How can a small protein grip a surface where hydrophobic side chains lie among charged ones, beside a strand whose backbone offers hydrogen bonds? Covering the oily parts releases water, but each polar group buried along with them needs a new partner. This site on a protein-tyrosine-phosphatase from Peronosporaceae poses that problem to a 76-residue minibinder.

Target sequence: MSFMPHVNDLVSRGVRAVVNMCDEYAGPEKQYKRQHIQQLRLPTVDHAEPSLSALEAAVSFIRAQKQRGVRTYVHCKAGSGRSAAVALCWLVAHRGMTPQEAQTYLNEKRQVRPSLYLQPNVRAFCNKISGE

Starting binder sequence: DNFFERYYRNASPEEKRAFLRRLRRLARSDDLDPEMRRKVREFVRRAEGDGDASPEEVRSFMAAYRRHLFSGFDGQ

Backbone model:
Amino acid sequence: MSFMPHVNDLVSRGVRAVVNMCDEYAGPEKQYKRQHIQQLRLPTVDHAEPSLSALEAAVSFIRAQKQRGVRTYVHCKAGSGRSAAVALCWLVAHRGMTPQEAQTYLNEKRQVRPSLYLQPNVRAFCNKISGE
Amino acid sequence: DNFFERYYRNASPEEKRAFLRRLRRLARSDDLDPEMRRKVREFVRRAEGDGDASPEEVRSFMAAYRRHLFSGFDGQ
């Protein structure tokens, strides 16, 4: 079974941007081009935490797309939390949450790693938000 | 009730002030659509007025805030 919605499903949701956190899967790049979907690839080894630069790039990309009215889909595989780490950083950077609030909220909503907010790169990301 | 309603209801005065400061910063940013920005500003005004926001005001705001968290952002 595919861990991804079909490109047609993404289009029907109004998605025209994708953040792909997989190093193991390039995504359907030909179909994305055909449907005018911009893919940002931020390859992260499955089961590893994303790099700080990947977290920053993902969050910045989502914000830039949102400012243009473009909906962005963020995914990894059924993985341990690469895309969930991005979601946590988004909530902290752009939705007014503390890292602990974002972690607790995400755990309540779905199965994510219980300690994403303690990953070194996530901590570094979140400290820059509070330090600025 | 949702996570944010429980959080606010149980927060100390200092924790509430910190949360309201974050909401004020959020309302000044480009991160909210106009409808949500208005709701954030109104909630902050009510919460900082004489007496805290009422339980119904807290519940109503936190429901809207929860629905807004991932607007424009989809995920697994």

Every structure here is predicted, and every binding outcome is inferred from those predictions rather than measured. Each mutation is made in the binder and judged against the template, the best design so far.

## F70Y

Q: What does F70Y do by adding a hydroxyl in helix 4?

A: It is expected to reduce affinity greatly. The phenylalanine nestles against target A87, W90 and L91, whereas the tyrosine leaves them for target Y105 and K109. Binder L69 also loses its backbone hydrogen bond to target W90. The hydrophobic patch probably accommodates a hydroxyl poorly.

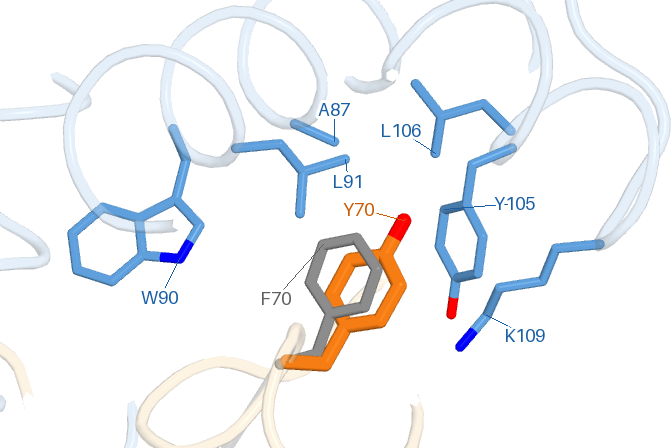
F70Y, with the old side chain gray, the new one orange, and target residues including A87, W90, L91, Y105 and K109 blue. These views use one predicted model apiece and draw its polar contacts as dashes; only those that persist from model to model count as bonds in the text.

## F3D

Q: How does F3D, a small acid replacing a ring in helix 1, fare?

A: This mutant is expected to be a much weaker binder. Binder F3 lies across target E101, T104, Y105 and E108; with aspartate, the complex cannot be modelled reliably. Losing the ring and putting negative charge near two glutamates may both contribute.

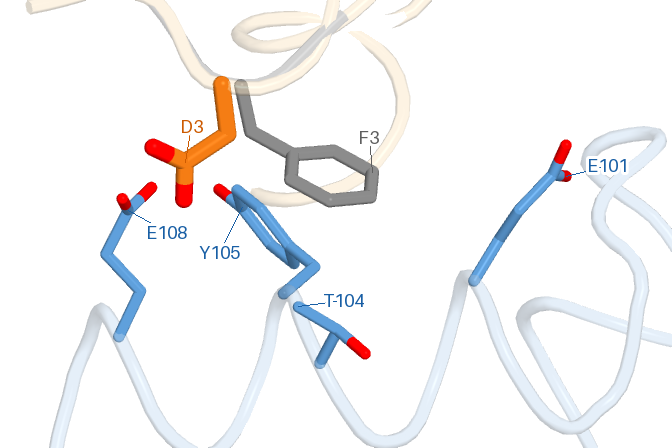
F3D laid onto the template's pose, with target E101, T104, Y105 and E108.

## S71P

Q: What follows from S71P, in the loop after helix 4?

A: The mutation is predicted to be strongly deleterious. Serine hydrogen-bonds to target R95, and the mutant has no trustworthy bound model. Proline removes the hydroxyl and restricts the backbone, which might misdirect the binder strand that follows.

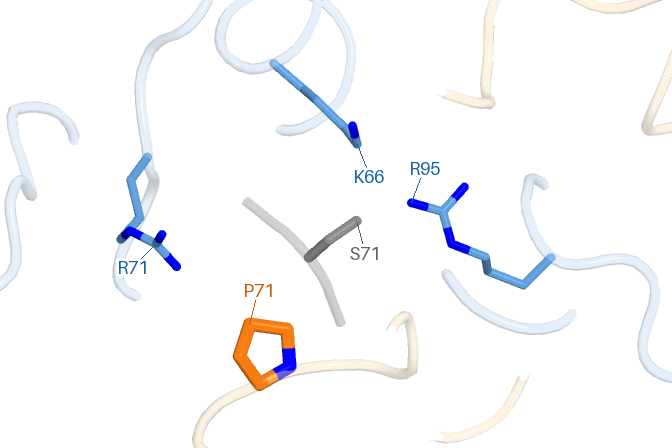
S71P overlaid on the template's pose, with target K66, R71 and R95.

## F3Y

Q: What happens in helix 1 with F3Y?

A: It is expected to reduce affinity, though less than F3D. Tyrosine still touches target T104 and E108 but gives up E101 and Y105. An aromatic ring seems to preserve part of the fit, while the hydroxyl may shift how it sits.

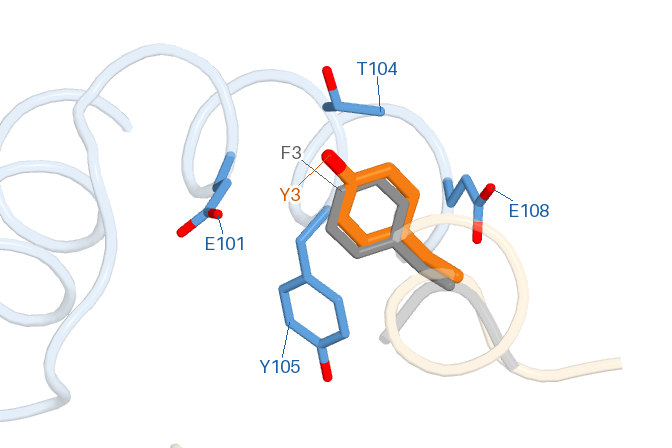
F3Y beside target E101, T104, Y105 and E108.

## F73M

Q: What is the effect of F73M, in the binder's strand?

A: It is expected to enhance affinity greatly, and this mutant becomes the template. Methionine keeps the ring's contacts with target I62, V74 and W90, dropping A87, and binder S71 gains a hydrogen bond to target K66. A flexible hydrophobic chain may let the strand and loop settle more comfortably than a rigid ring does.

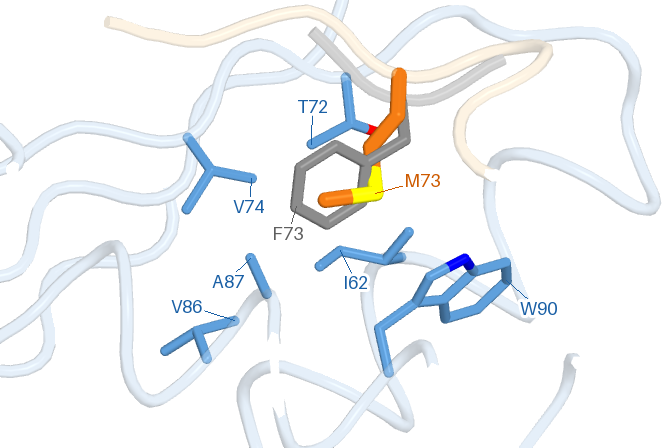
F73M among target I62, V74, A87 and W90.

## R6V

Q: How does the template respond to R6V in helix 1?

A: A much weaker binder is expected. Arginine forms a salt bridge with target E108, while valine finds no lasting partner. A new bridge from binder D33 to target K66 apparently fails to compensate. Valine's low helix propensity could add to the cost.

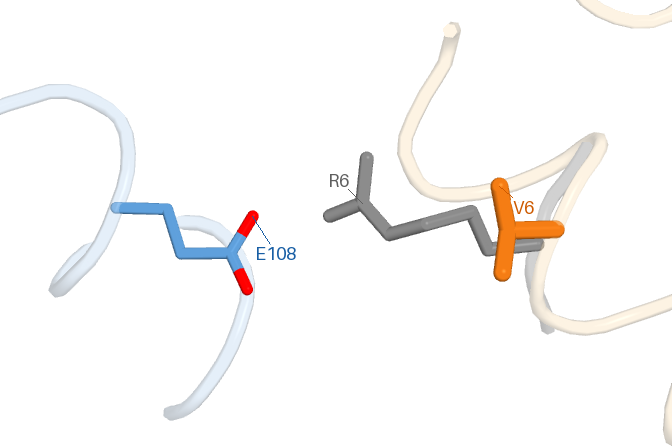
R6V with target E108.

## L26F

Q: What comes of enlarging a helix 2 side chain with L26F?

A: It is predicted to be highly deleterious. Leucine rests against target R95; phenylalanine meets target H94 instead. The smaller aliphatic group plausibly fits better along the arginine's hydrocarbon stem.

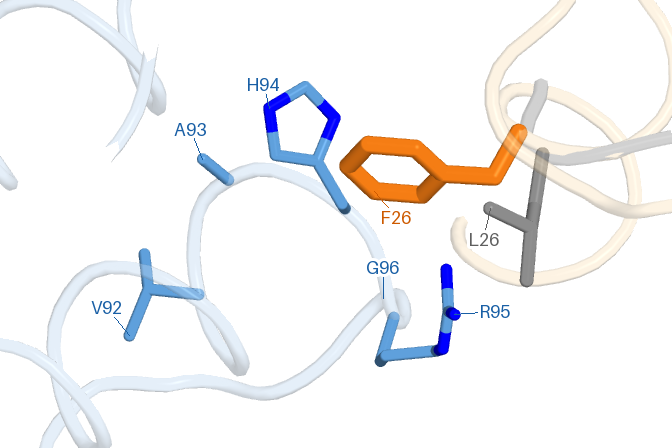
L26F near target H94, R95 and G96.

## D74K

Q: What does reversing a charge in the strand with D74K do?

A: It is expected to reduce affinity sharply. Backbone pairing with target T72 and V74 survives, but aspartate's salt bridge to target R71 gives way to two neighbouring positive charges. Repulsion is a likely cause, and binder S71 also loses a hydrogen bond to target K66.

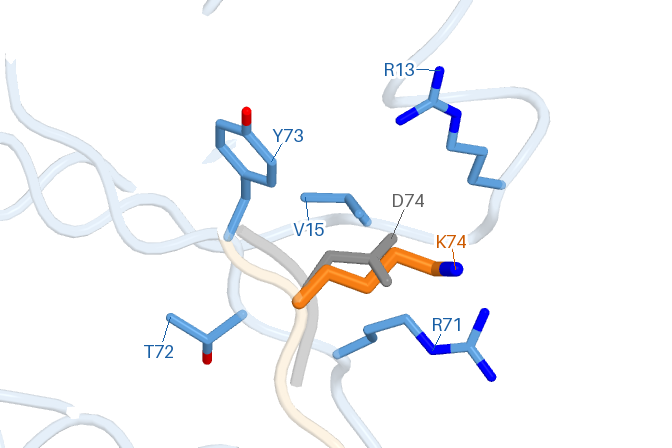
D74K with target R13, R71, T72 and Y73.

## D74P

Q: What about D74P at the same position?

A: Proline is predicted to be severely deleterious, and no dependable binding mode emerges. It lacks both the charge that engages target R71 and the amide hydrogen used in strand pairing, so it probably disrupts the backbone bonds to target T72 and V74.

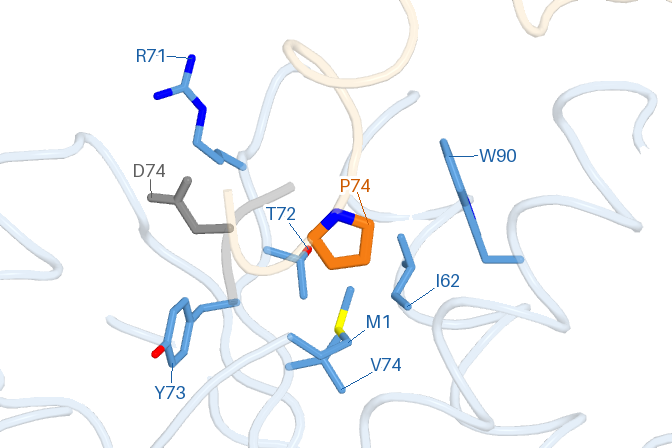
D74P with target R71, T72, Y73 and V74.

## H68F

Q: How does H68F, exchanging rings in helix 4, turn out?

A: The mutant is expected to bind far more weakly. Phenylalanine retains the backbone hydrogen bond to target R95 and adds packing there. However, binder F70 moves from target A87 and W90 toward Y105. As with F70Y, disturbing that hydrophobic contact may outweigh the gains.

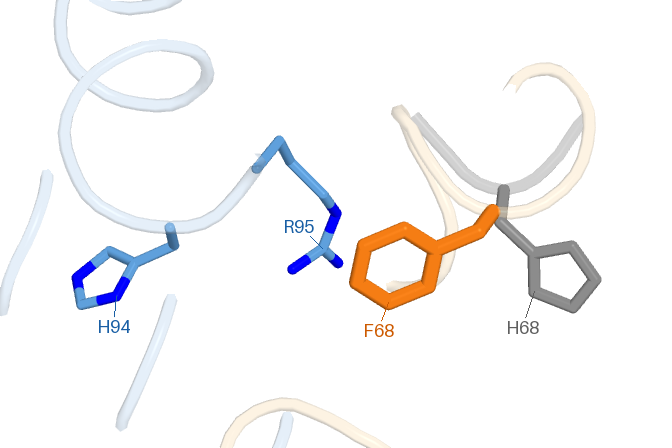
H68F beside target H94 and R95.

## M73L

Q: What does a branched side chain, M73L, do in the strand?

A: It is expected to reduce affinity substantially. Leucine keeps target I62 and W90 but trades V74 for T72, and binder F70 loses touch with target A87. Since methionine also outperforms phenylalanine, its slender, flexible shape seems to matter beyond hydrophobicity.

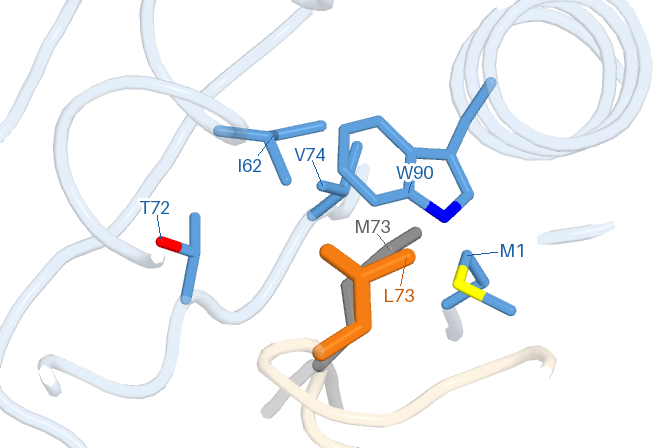
M73L among target I62, T72, V74 and W90.

## G75P

Q: What is the result of G75P, further along the strand?

A: It is predicted to be deleterious. Glycine only grazes target Y73 and V74, as does proline, which also brushes A87. Binder Q76 gains a backbone bond to target V74 but loses packing on C76, and binder S71 loses a bond to target K66. These mixed changes offer no clear explanation.

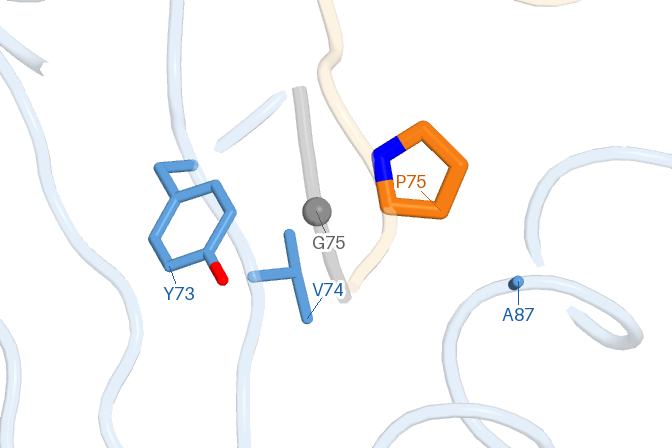
G75P near target Y73, V74 and A87.

## Y7I

Q: How does Y7I in helix 1 compare with the template?

A: It is expected to be a stronger binder, making Y7I+F73M the template. Tyrosine leans on and hydrogen-bonds to target E101, which isoleucine scarcely reaches, so local contacts do not explain the gain. The benefit may be indirect: binder D74 gains a salt bridge to target R13 and contact with V15, although binder M73 slips off target V74.

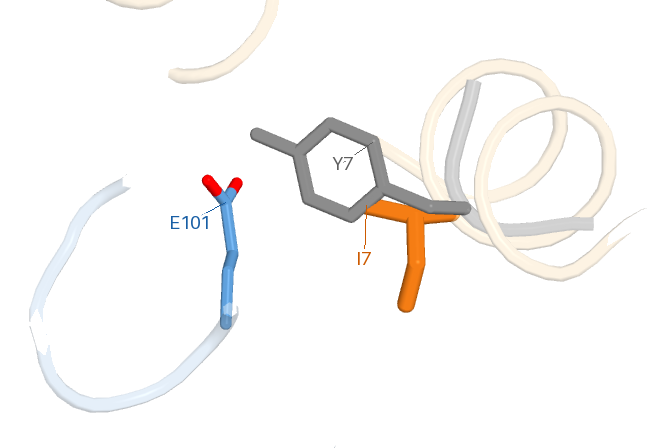
Y7I with target E101.

## R66E

Q: What does reversing a charge in helix 4 with R66E do?

A: The mutation is predicted to be beneficial, and the template becomes Y7I+R66E+F73M. Arginine simply rests on target Y105. Glutamate keeps that contact, adds a hydrogen bond to it and forms a salt bridge with target K109. Matching the lysine's charge probably contributes to the improvement.

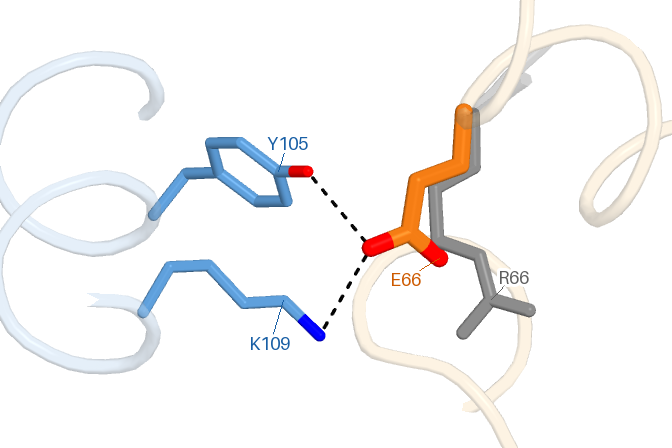
R66E beside target Y105 and K109.

## Y65S

Q: What happens when Y65S shortens a side chain in helix 4?

A: It is expected to reduce affinity by a wide margin. Tyrosine hydrogen-bonds to the backbone of target R95, while serine, presumably too short, makes no stable contact. Binder D31 also loses its backbone bond to target R95, and binder F4 and F70 each lose some packing.

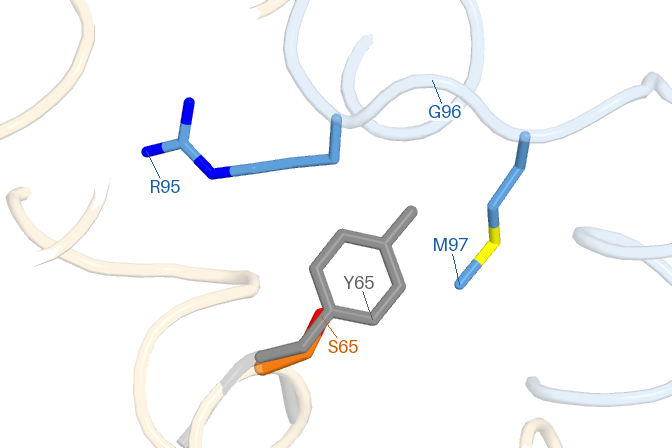
Y65S near target R95, G96 and M97.

## D74F

Q: How does an aromatic ring in the strand, D74F, fare?

A: A weaker binder is expected. Phenylalanine preserves the backbone pairing and lies against target R13, V15, R71 and Y73, but aspartate's salt bridges to both arginines vanish, as do binder S71's bonds to target K66. The penalty is milder than for D74K, consistent with a site that prefers negative charge and repels positive charge.

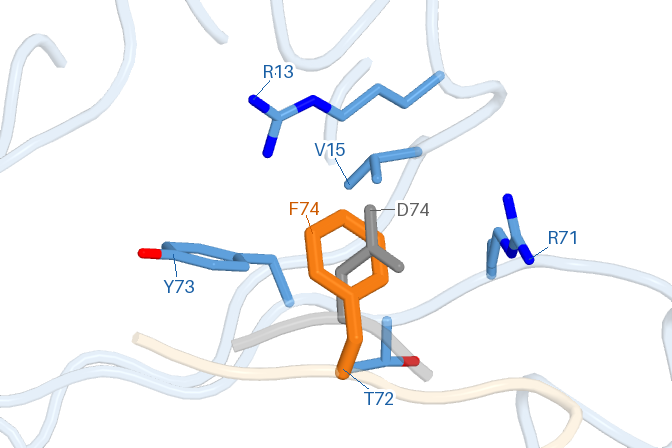
D74F among target R13, V15, R71 and Y73.

## The resulting design

The best design overall is Y7I+R66E+F73M, expected to be a much stronger binder than the start.

Final sequence: DNFFERIYRNASPEEKRAFLRRLRRLARSDDLDPEMRRKVREFVRRAEGDGDASPEEVRSFMAAYERHLFSGMDGQ

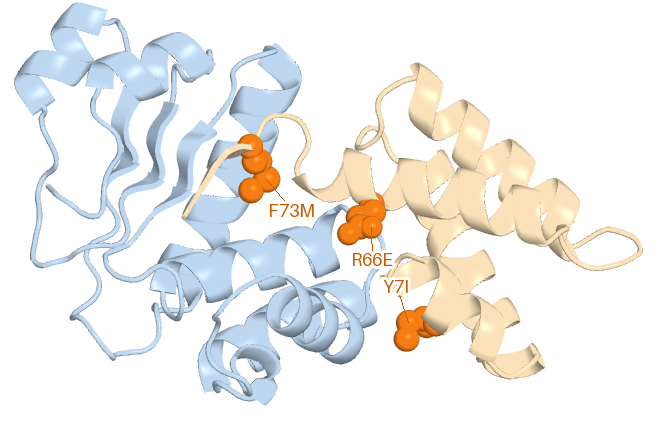
The whole final complex, with the target pale blue, the binder pale orange, and the side chains changed by Y7I+R66E+F73M as orange spheres.

## What this target wants

The predictions favor a binder strand paired with target T72 and V74, with hydrophobic anchors alongside: phenylalanine at binder position 70 against target A87, W90 and L91, and methionine at binder position 73 against target I62 and W90. Around these they favor complementary charges, with binder D74 facing target R13 and R71, binder E66 facing target K109, and binder R6 facing target E108.

On the binder's helices, they also favor phenylalanine at 3, isoleucine over tyrosine at 7, and keeping L26, Y65 and H68 around target R95. They disfavor proline at binder positions 71, 74 and 75, added hydroxyls at 3 and 70, an acid at 3, phenylalanine at 26 or 68, leucine at 73, and giving up the salt bridges at 6 and 74.